Reading the interface of a minibinder and a PepSY-like protein

How can one small protein satisfy a surface that is oily in some places and charged in others? The target, a PepSY-like beta-lactamase-inhibitor from Prolixibacteraceae, offers a helix bearing phenylalanines and leucine, alongside strands where acidic, basic and nonpolar side chains mingle. A binder must cover the nonpolar parts without stranding the charges.

The target sequence is: MDAKHFFTKLFSANKSTHTPPVVLTRFNQQFEHPLNVEWQKIGDQFEALFYKNELEHIARYAPTGEMTNLKVNLPLEQLPENIEAEAKKHGELMNVIRIENGKILKFELIVRDRQMNRYFLLISHEGEVIEKEKL

The starting binder, a helical protein of 88 residues, is: YEEMKKELIKFLKEKPMLPEIKEFFKKALKKVDDNKKDKKVLRRITLFLQRIQPQFVKEVAGEAGTEEFQNIRESFNMILEILYELLK

Computed backbone of the complex, before any changes:
């Protein structure tokens, strides 16, 4: 994908969609008092961006109402100790996202080293660095 | 802050990248400036940018050798450093 396409897609993702009632019902059952809920369609799925306790949440649903992915922006202090220890080998923690996809749990992190370079890290719940990318 | 803001404005003016992408960063910086005393808004802007920067790097990696890609990457870095400074 080129940069133009990326930003065009980014701008289009702001639009409200026709989210199925079954998805809306399941969302409201799973999350109490969500703030600033914004819906978008991603392929055949529906994604809610919202805030709860000042934390950004992204929940993705199949049209059947099944939640297929949950991303939660965590406070840095809530990162599990084993993941934190591995992340700090790469730099100072700047951001933490917990990802739940079915039974699979992963962490997306941003770290900043002493040279002010930032890195994206994808770490398994067991502490394995799956991916490292310079930002 | 004011020094960092001026530096980003100059960077966006002088460096080649598509006008709509420059506008994205100009609008983001304006939102930061308009809300520089509101840490709740600043934190939400920070979370948004921290989410999309890795997506940009991964999804546009095929253009990593281009000057435009590097200028966009640096624009993300500069505005995030401004936000980190304001949120201290």
């Amino acid at each position: 994908m080129d940069a133009k396409h990326f930003f065009t897609k980014l701008f289009s993702a702001n639009k409200s969609t026709h989210t199925p009632p079954v998805v809306l019902t399941r969302f409201n059952q799973q999350f109490e008092h969500p703030l600033n809920v914004e819906w978008q369609k991603i392929g055949d799925q529906f994604e809610a961006l919202f805030y709860k306790n000042e934390l950004e949440h992204i929940a993705r649903y199949a049209p059947t109402g099944e939640m297929t992915n949950l991303k939660v922006n965590l406070p840095l202090e809530q990162l599990p100790e084993n993941i934190e220890a591995e992340a700090k080998k790469h730099g100072e923690l700047m951001n933490v996202i917990r990802i739940e996809n079915g039974k699979i749990l992963k962490f997306e992190l941003i770290v900043r080293d002493r040279q002010m370079n930032r890195y994206f890290l994808l770490i398994s719940h067991e502490g394995e660095v799956i991916e490292k990318e310079k930002l | 802050y004011e020094e960092m803001k001026k530096e980003l404005i100059k960077f966006l003016k002088e460096k080649p990248m598509l006008p709509e992408i420059k506008e994205f960063f100009k609008k983001a910086l304006k939102k930061v400036d308009d809300n520089k005393k509101d840490k709740k808004v600043l934190r939400r802007i920070t979370l948004f940018l921290q989410r999309i920067q890795p997506q940009f790097v991964k999804e546009v990696a095929g253009e990593a050798g281009t000057e435009e890609f590097q200028n966009i990457r640096e624009s993300f870095n500069m505005i995030l450093e401004i936000l980190y400074e304001l949120l201290k």

All structures and binding effects here are computed, with a model's score standing in for measurement. Each mutant makes replacements in the binder and is compared with the reference, the best design up to that point.

What follows from combining p.Gln55Arg, p.Val60Ala, p.Ser75Ala and p.Tyr84Trp? On the target, Gln55 touches Phe6, Val60 covers Asp2, Ala3 and Phe6, and Tyr84 meets Met94, while Ser75 has no lasting partner. The mutant is expected to be a stronger binder and becomes the reference. Arg55 and Trp84 keep the old partners, Ala60 only grazes the target, and Ala75 stays clear, so the contacts leave the gain unexplained.

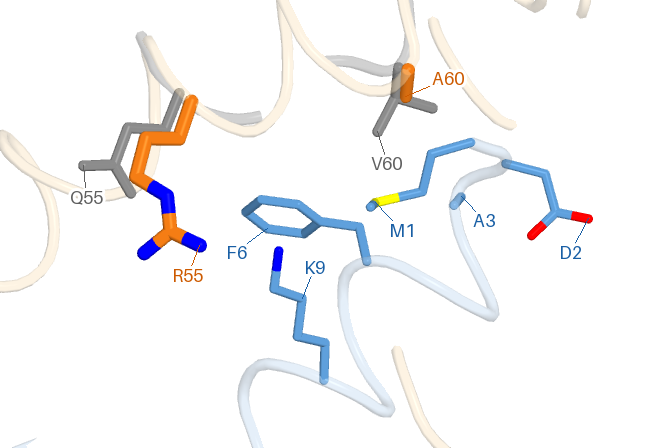
Binder replacements p.Val60Ala and p.Gln55Arg near target Asp2, Ala3 and Phe6, with old side chains gray, new ones orange and target residues blue. Here and below, any dashes link polar atoms that lie close in one sampled model; the description keeps to bonds found in a majority of the models.

How do p.Pro54Ile and p.Leu80Phe fare, when Pro54 rests on the target's Phe120 and Leu135, and Leu80 on its Arg118? Together they are expected to help, and both carry forward. The partners are unchanged. Isoleucine may suit the helix better than proline, and an aromatic ring can lie favorably against arginine, but either replacement could be responsible.

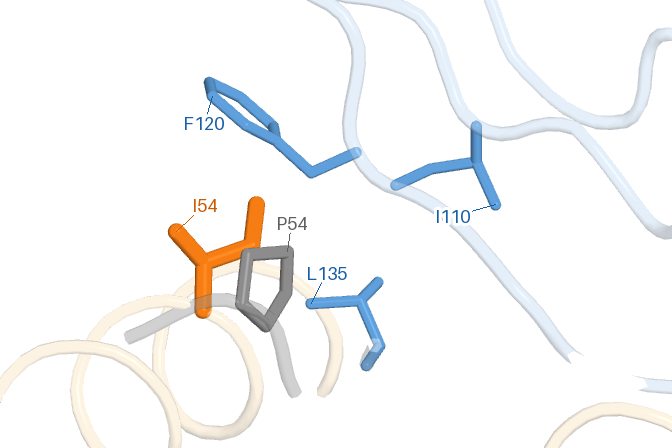
Binder p.Pro54Ile beside target Ile110, Phe120 and Leu135.

What if p.Arg73Lys accompanies the reversions p.Ala60Val, p.Phe80Leu and p.Trp84Tyr? Arg73 hydrogen-bonds to the backbone of target Leu135, Ala60 brushes target Met1, Phe80 lies on target Arg118, and Trp84 covers target Leu76 and Met94. This mutant is inferior by the score. Val60 regains its packing, but Lys73 lacks the hydrogen bond and Tyr84 trades Leu76 for Arg118. Those losses may matter, as may the missing ring at 80.

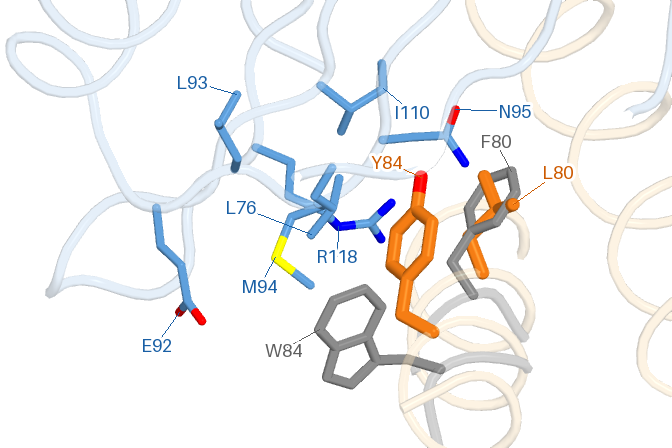
Binder p.Trp84Tyr and p.Phe80Leu near target Leu76, Met94 and Arg118.

How does the target's helix receive p.Ile21Phe and p.Glu63Leu? Ile21 packs against its Ala3 and Phe7, while Glu63 hydrogen-bonds to its Ala3 backbone and sits near the like-charged Asp2. A weaker binder is expected. Phe21 adds target Phe6, and Leu63 touches target Met1, Asp2 and Ala3. Losing the hydrogen bond may outweigh removing the repulsion, or the new ring may crowd its neighbors.

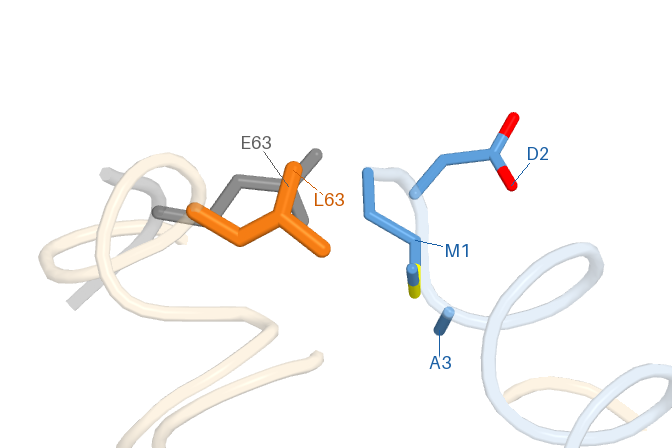
Binder p.Glu63Leu beside target Met1, Asp2 and Ala3.

Where do p.Arg51Gln and p.Phe56Ile lead? Arg51 forms a salt bridge with target Glu47 and touches Ile58, close to the target's positive Arg60 and Lys71. Phe56 spans target Ala3, Phe6 and Phe7. The pair is expected to hurt. Gln51 hydrogen-bonds to target Lys71 and Glu108, and Ile56 moves to target Phe7, Leu10 and Phe11. These contacts may be poor substitutes for the salt bridge and the ring.

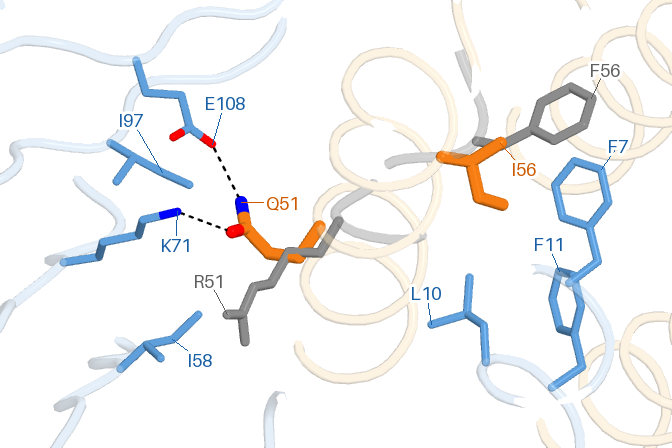
Binder p.Arg51Gln and p.Phe56Ile with target Phe7, Leu10, Phe11, Lys71 and Glu108.

What happens when p.Arg44Gly joins p.Glu63Leu? Arg44 forms salt bridges with target Glu38 and Glu56 and a hydrogen bond to the target's Asn36 backbone, while Glu63 bonds to target Ala3. The mutant is expected to be a much weaker binder. The binder shifts position, Gly44 scarcely reaches Glu56, and Leu63 lands on target Phe7. Leaving that acidic pair without its arginine is a likely cause, and glycine may also loosen the helix.

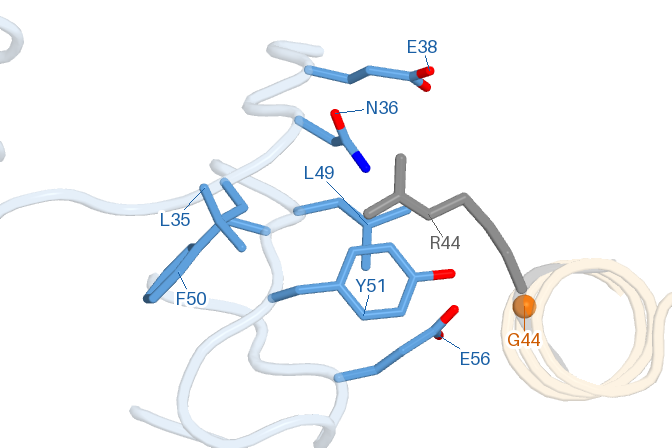
Binder p.Arg44Gly near target Asn36, Glu38 and Glu56.

And if p.Glu63Leu comes with p.Glu81Ala instead? Besides the bond from Glu63 to target Ala3, the reference has a salt bridge from Glu81 to target Arg112. The result is far inferior by the score. Leu63 touches Ala3, and Ala81 finds no steady partner. The lost bridge plausibly contributes, although no mutant separates its effect from that of Leu63.

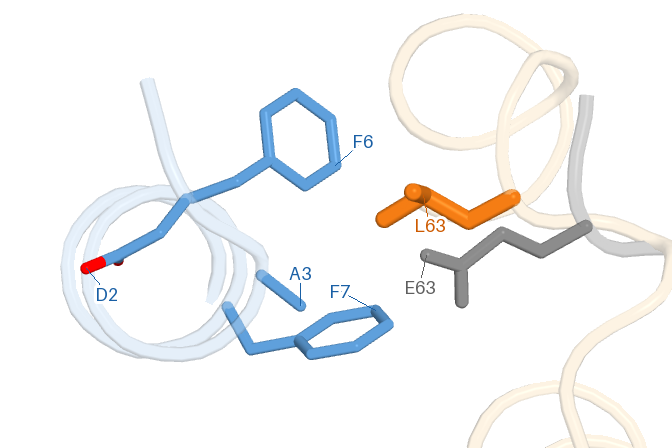
Binder p.Glu63Leu near target Asp2, Ala3 and Phe7.

What do p.Gln50Leu and p.Phe76Ala bring? Gln50 hydrogen-bonds to target Asn95 and packs against Ile110, whereas Phe76 just brushes target Phe7. They are expected to hurt. Leu50 keeps the packing but cannot form the bond, and Ala76 only skims target Arg118. Position 50 may need a polar tip, or Phe76 may support the binder's own fold.

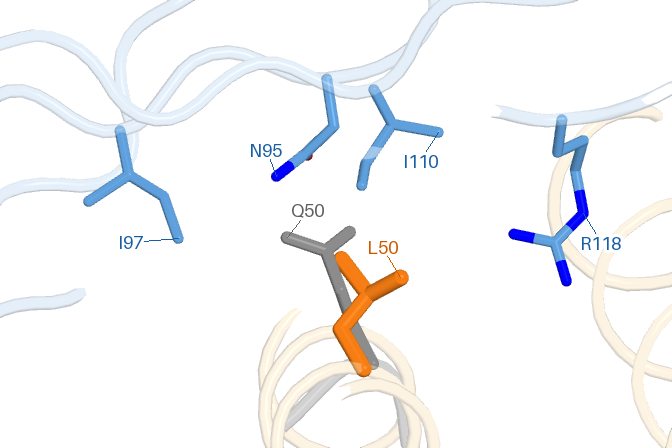
Binder p.Gln50Leu beside target Asn95 and Ile110.

How about p.Leu47Phe with p.Arg73Lys? Leu47 sits against target Glu56 and Ile97, and Arg73 holds the backbone of target Leu135. Much weaker binding is expected. Phe47 additionally reaches target Leu49, Ile58 and Asn73, while Lys73 again loses the hydrogen bond. Wider contact need not mean better fit: the ring may be too bulky, as neighboring binder residues Arg44 and Gln50 lose some packing.

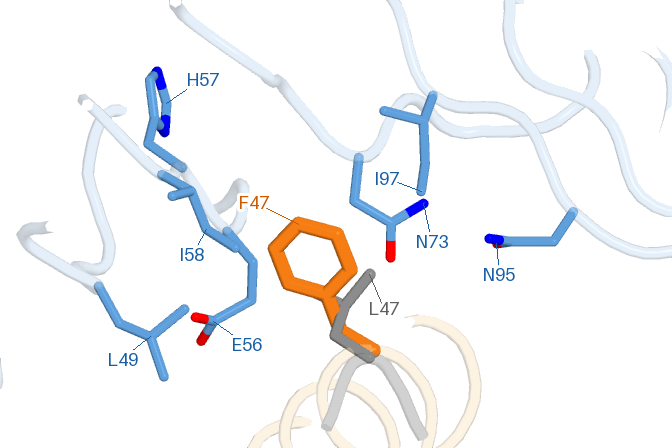
Binder p.Leu47Phe among target Leu49, Glu56, Ile58, Asn73 and Ile97.

What comes of moving an aromatic ring along the helix with p.Phe56Ile and p.Glu59Phe? Phe56 covers target Ala3, Phe6 and Phe7, and Glu59 leans on Phe6. This is expected to hurt greatly. Phe59 takes over Ala3 and Phe6, Ile56 meets target Phe7 and Leu10, and the binder settles differently. The ring's placement seems to matter, though the loss of Glu59 may count too.

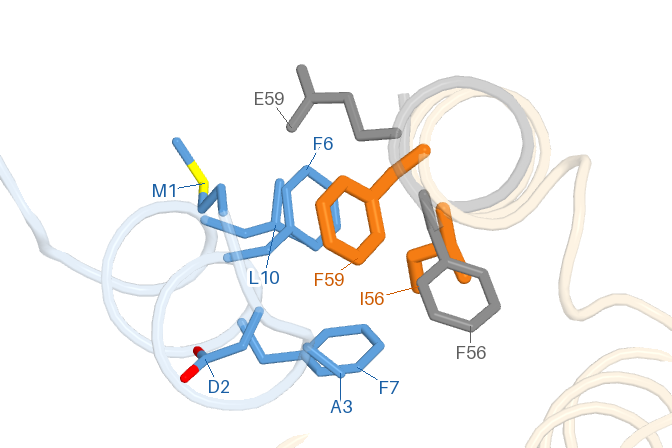
Binder p.Phe56Ile and p.Glu59Phe against target Ala3, Phe6, Phe7 and Leu10.

What is the effect of p.Gln50Tyr and p.Ala61Gly? Gln50 engages target Asn95 and Ile110, and Ala61 lies in a loop without steady target contact. The mutant is superior by the score and becomes the reference. Tyr50 keeps both packing partners, and also packs against and hydrogen-bonds to target Arg118. New salt bridges join binder Glu59 to target Lys9 and binder Glu81 to Arg118. Tyrosine's ring and polar tip offer a likely explanation, though Gly61, still without a partner, could help through the loop.

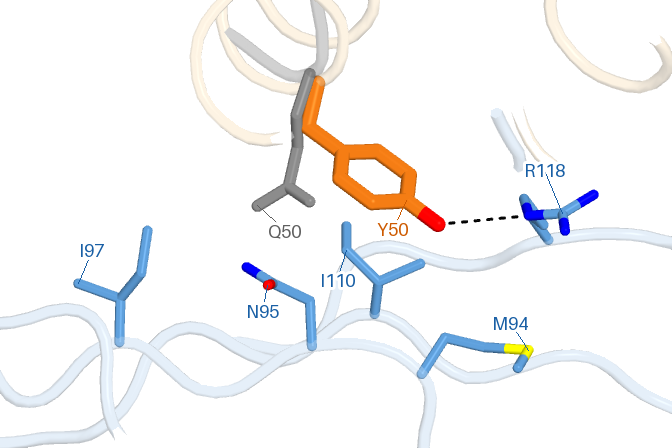
Binder p.Gln50Tyr with target Asn95, Ile110 and Arg118.

How do p.Arg51Gln, p.Ile52Tyr, p.Arg73Lys and p.Phe80Leu act together? Their original side chains meet the target at Glu47, at Phe6 and Leu10, at Leu135, and at Arg118, respectively. The expectation is a weaker binder. Gln51 and Tyr52 hydrogen-bond to target Lys71 and Gln40, but the Glu47 bridge, the Phe6 contact at 52 and the Leu135 hydrogen bond disappear, and Leu80 hardly reaches Arg118. Any of these losses could contribute.

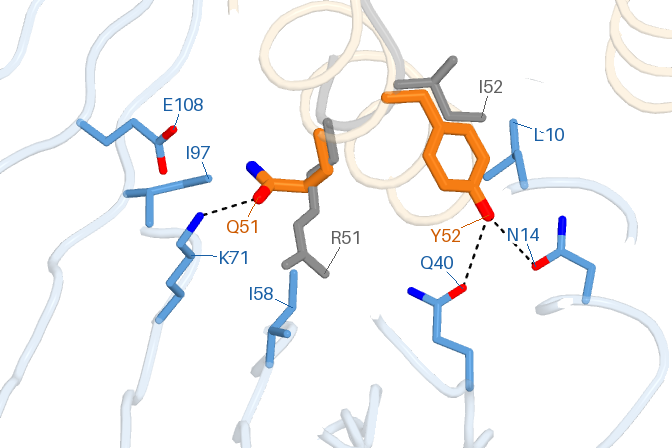
Binder p.Arg51Gln and p.Ile52Tyr near target Leu10, Gln40 and Lys71.

What of p.Arg51Leu and p.Glu68Arg? Arg51 pairs with target Glu47 amid nearby positive charges, and Glu68 grazes target Ala3. The combination is inferior by the score. Leu51 retains only the packing on target Ile58, and Arg68 has no stable contact. As with glutamine, escaping the like charges may not repay the lost bridge.

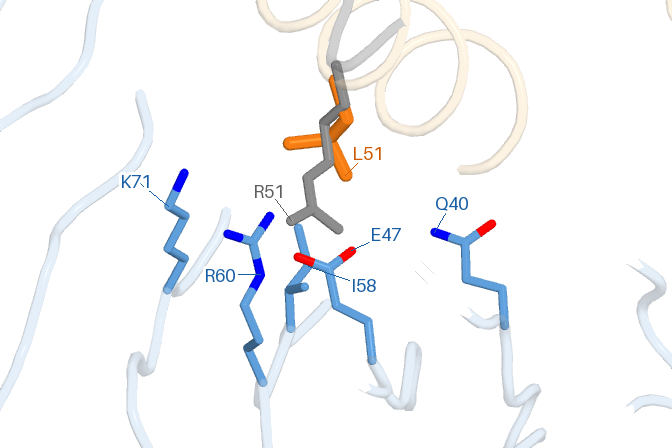
Binder p.Arg51Leu near target Glu47, Ile58, Arg60 and Lys71.

How do p.Ile52Ala and p.Lys58Glu compare with the reference, where Ile52 packs against target Phe6 and Leu10, and Lys58 pairs with target Glu131? They are expected to weaken binding. Ala52 scarcely reaches its partners, and Glu58 only brushes target Glu133. Both the thinner packing and an acid facing acids are plausible costs.

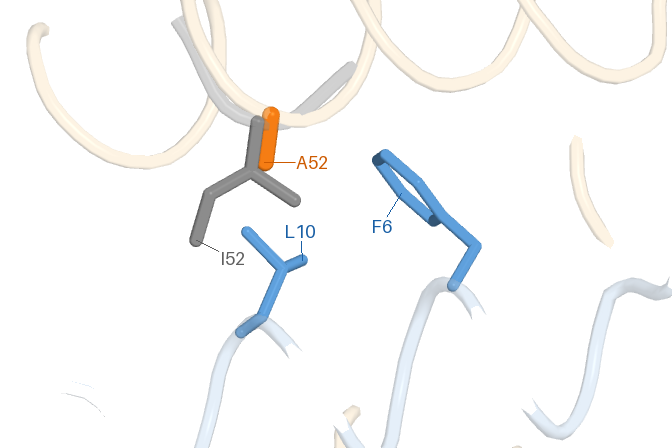
Binder p.Ile52Ala beside target Phe6 and Leu10.

What do p.Arg55Val and p.Glu63Arg do, given that Arg55 lies on target Phe6 and Glu63 on target Asp2? They are expected to hurt. Val55 keeps its contact, but Arg63 hardly meets Asp2 despite the opposite charge, and binder Tyr50 loses its hydrogen bond to target Arg118. Complementary charges apparently need suitable geometry too.

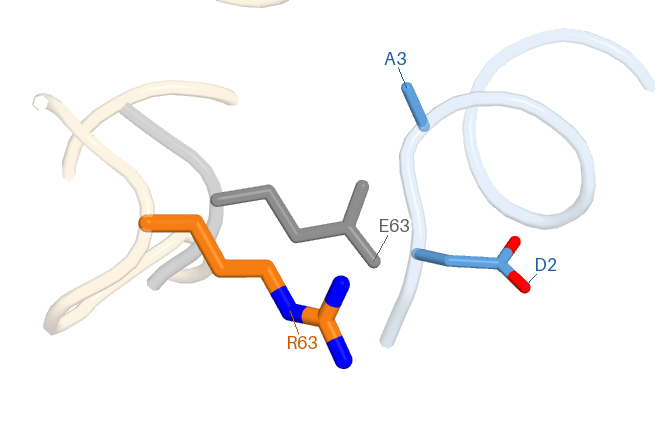
Binder p.Glu63Arg near target Asp2 and Ala3.

What results from p.Lys40Glu, p.Arg51Lys, p.Phe56Met and p.Phe80Leu? On the target, Lys40 touches Tyr51, Arg51 meets Glu47 and Ile58, Phe56 covers Ala3, Phe6 and Phe7, and Phe80 lies on Arg118. This mutant is expected to be a weaker binder. Glu40 adds a hydrogen bond to target Asn36, and Leu80 keeps its partner. Lys51 preserves the bridge but leaves Ile58, and Met56 gives up Ala3, so reduced packing may be responsible.

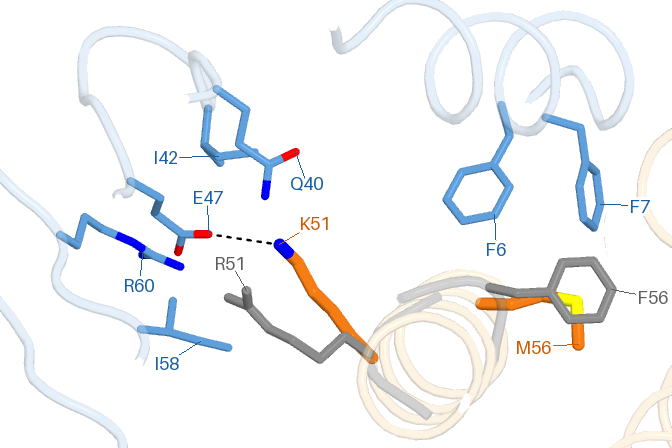
Binder p.Arg51Lys and p.Phe56Met with target Phe6, Phe7, Glu47 and Ile58.

The best design overall carries p.Gln50Tyr, p.Pro54Ile, p.Gln55Arg, p.Val60Ala, p.Ala61Gly, p.Ser75Ala, p.Leu80Phe and p.Tyr84Trp. It is expected to be a far stronger binder than the start, and its interface is confidently predicted.

Its sequence is: YEEMKKELIKFLKEKPMLPEIKEFFKKALKKVDDNKKDKKVLRRITLFLYRIQIRFVKEAGGEAGTEEFQNIREAFNMIFEILWELLK

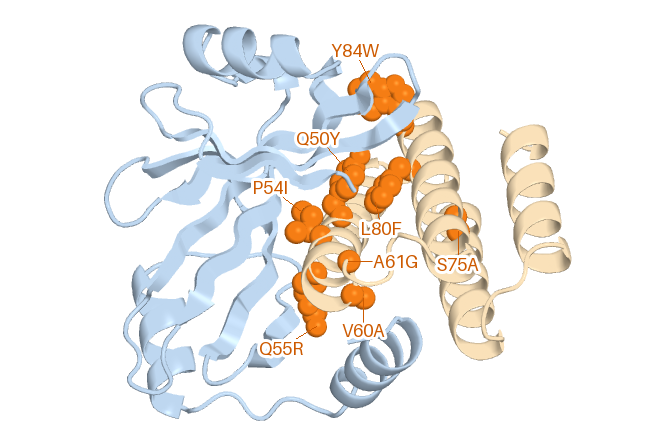
The final complex, with the target pale blue, the binder pale orange and side chains that differ from the start as orange spheres.

So what does this target want? Because replacements always come in groups, each preference is an inference. Against the target's Phe6, Phe7 and Leu10, the predictions favor nonpolar packing from binder Ile21, Ile52 and Phe56. Across the strands and the chain's end, they favor Leu47 and Ile54, with aromatic Tyr50 and Phe80 at target Arg118 and Trp84 at target Met94.

They also favor matched polar partners: binder Arg44 for target Glu38 and Glu56, Arg51 for Glu47, Lys58 for Glu131, Glu59 for Lys9, Glu81 for Arg112 and Arg118, and Arg73 for the Leu135 backbone. They argue against stripping those charges, swapping the arginines for lysine, enlarging Ile21 or Leu47, giving up the ring at 56, or replacing Glu63 with leucine or arginine.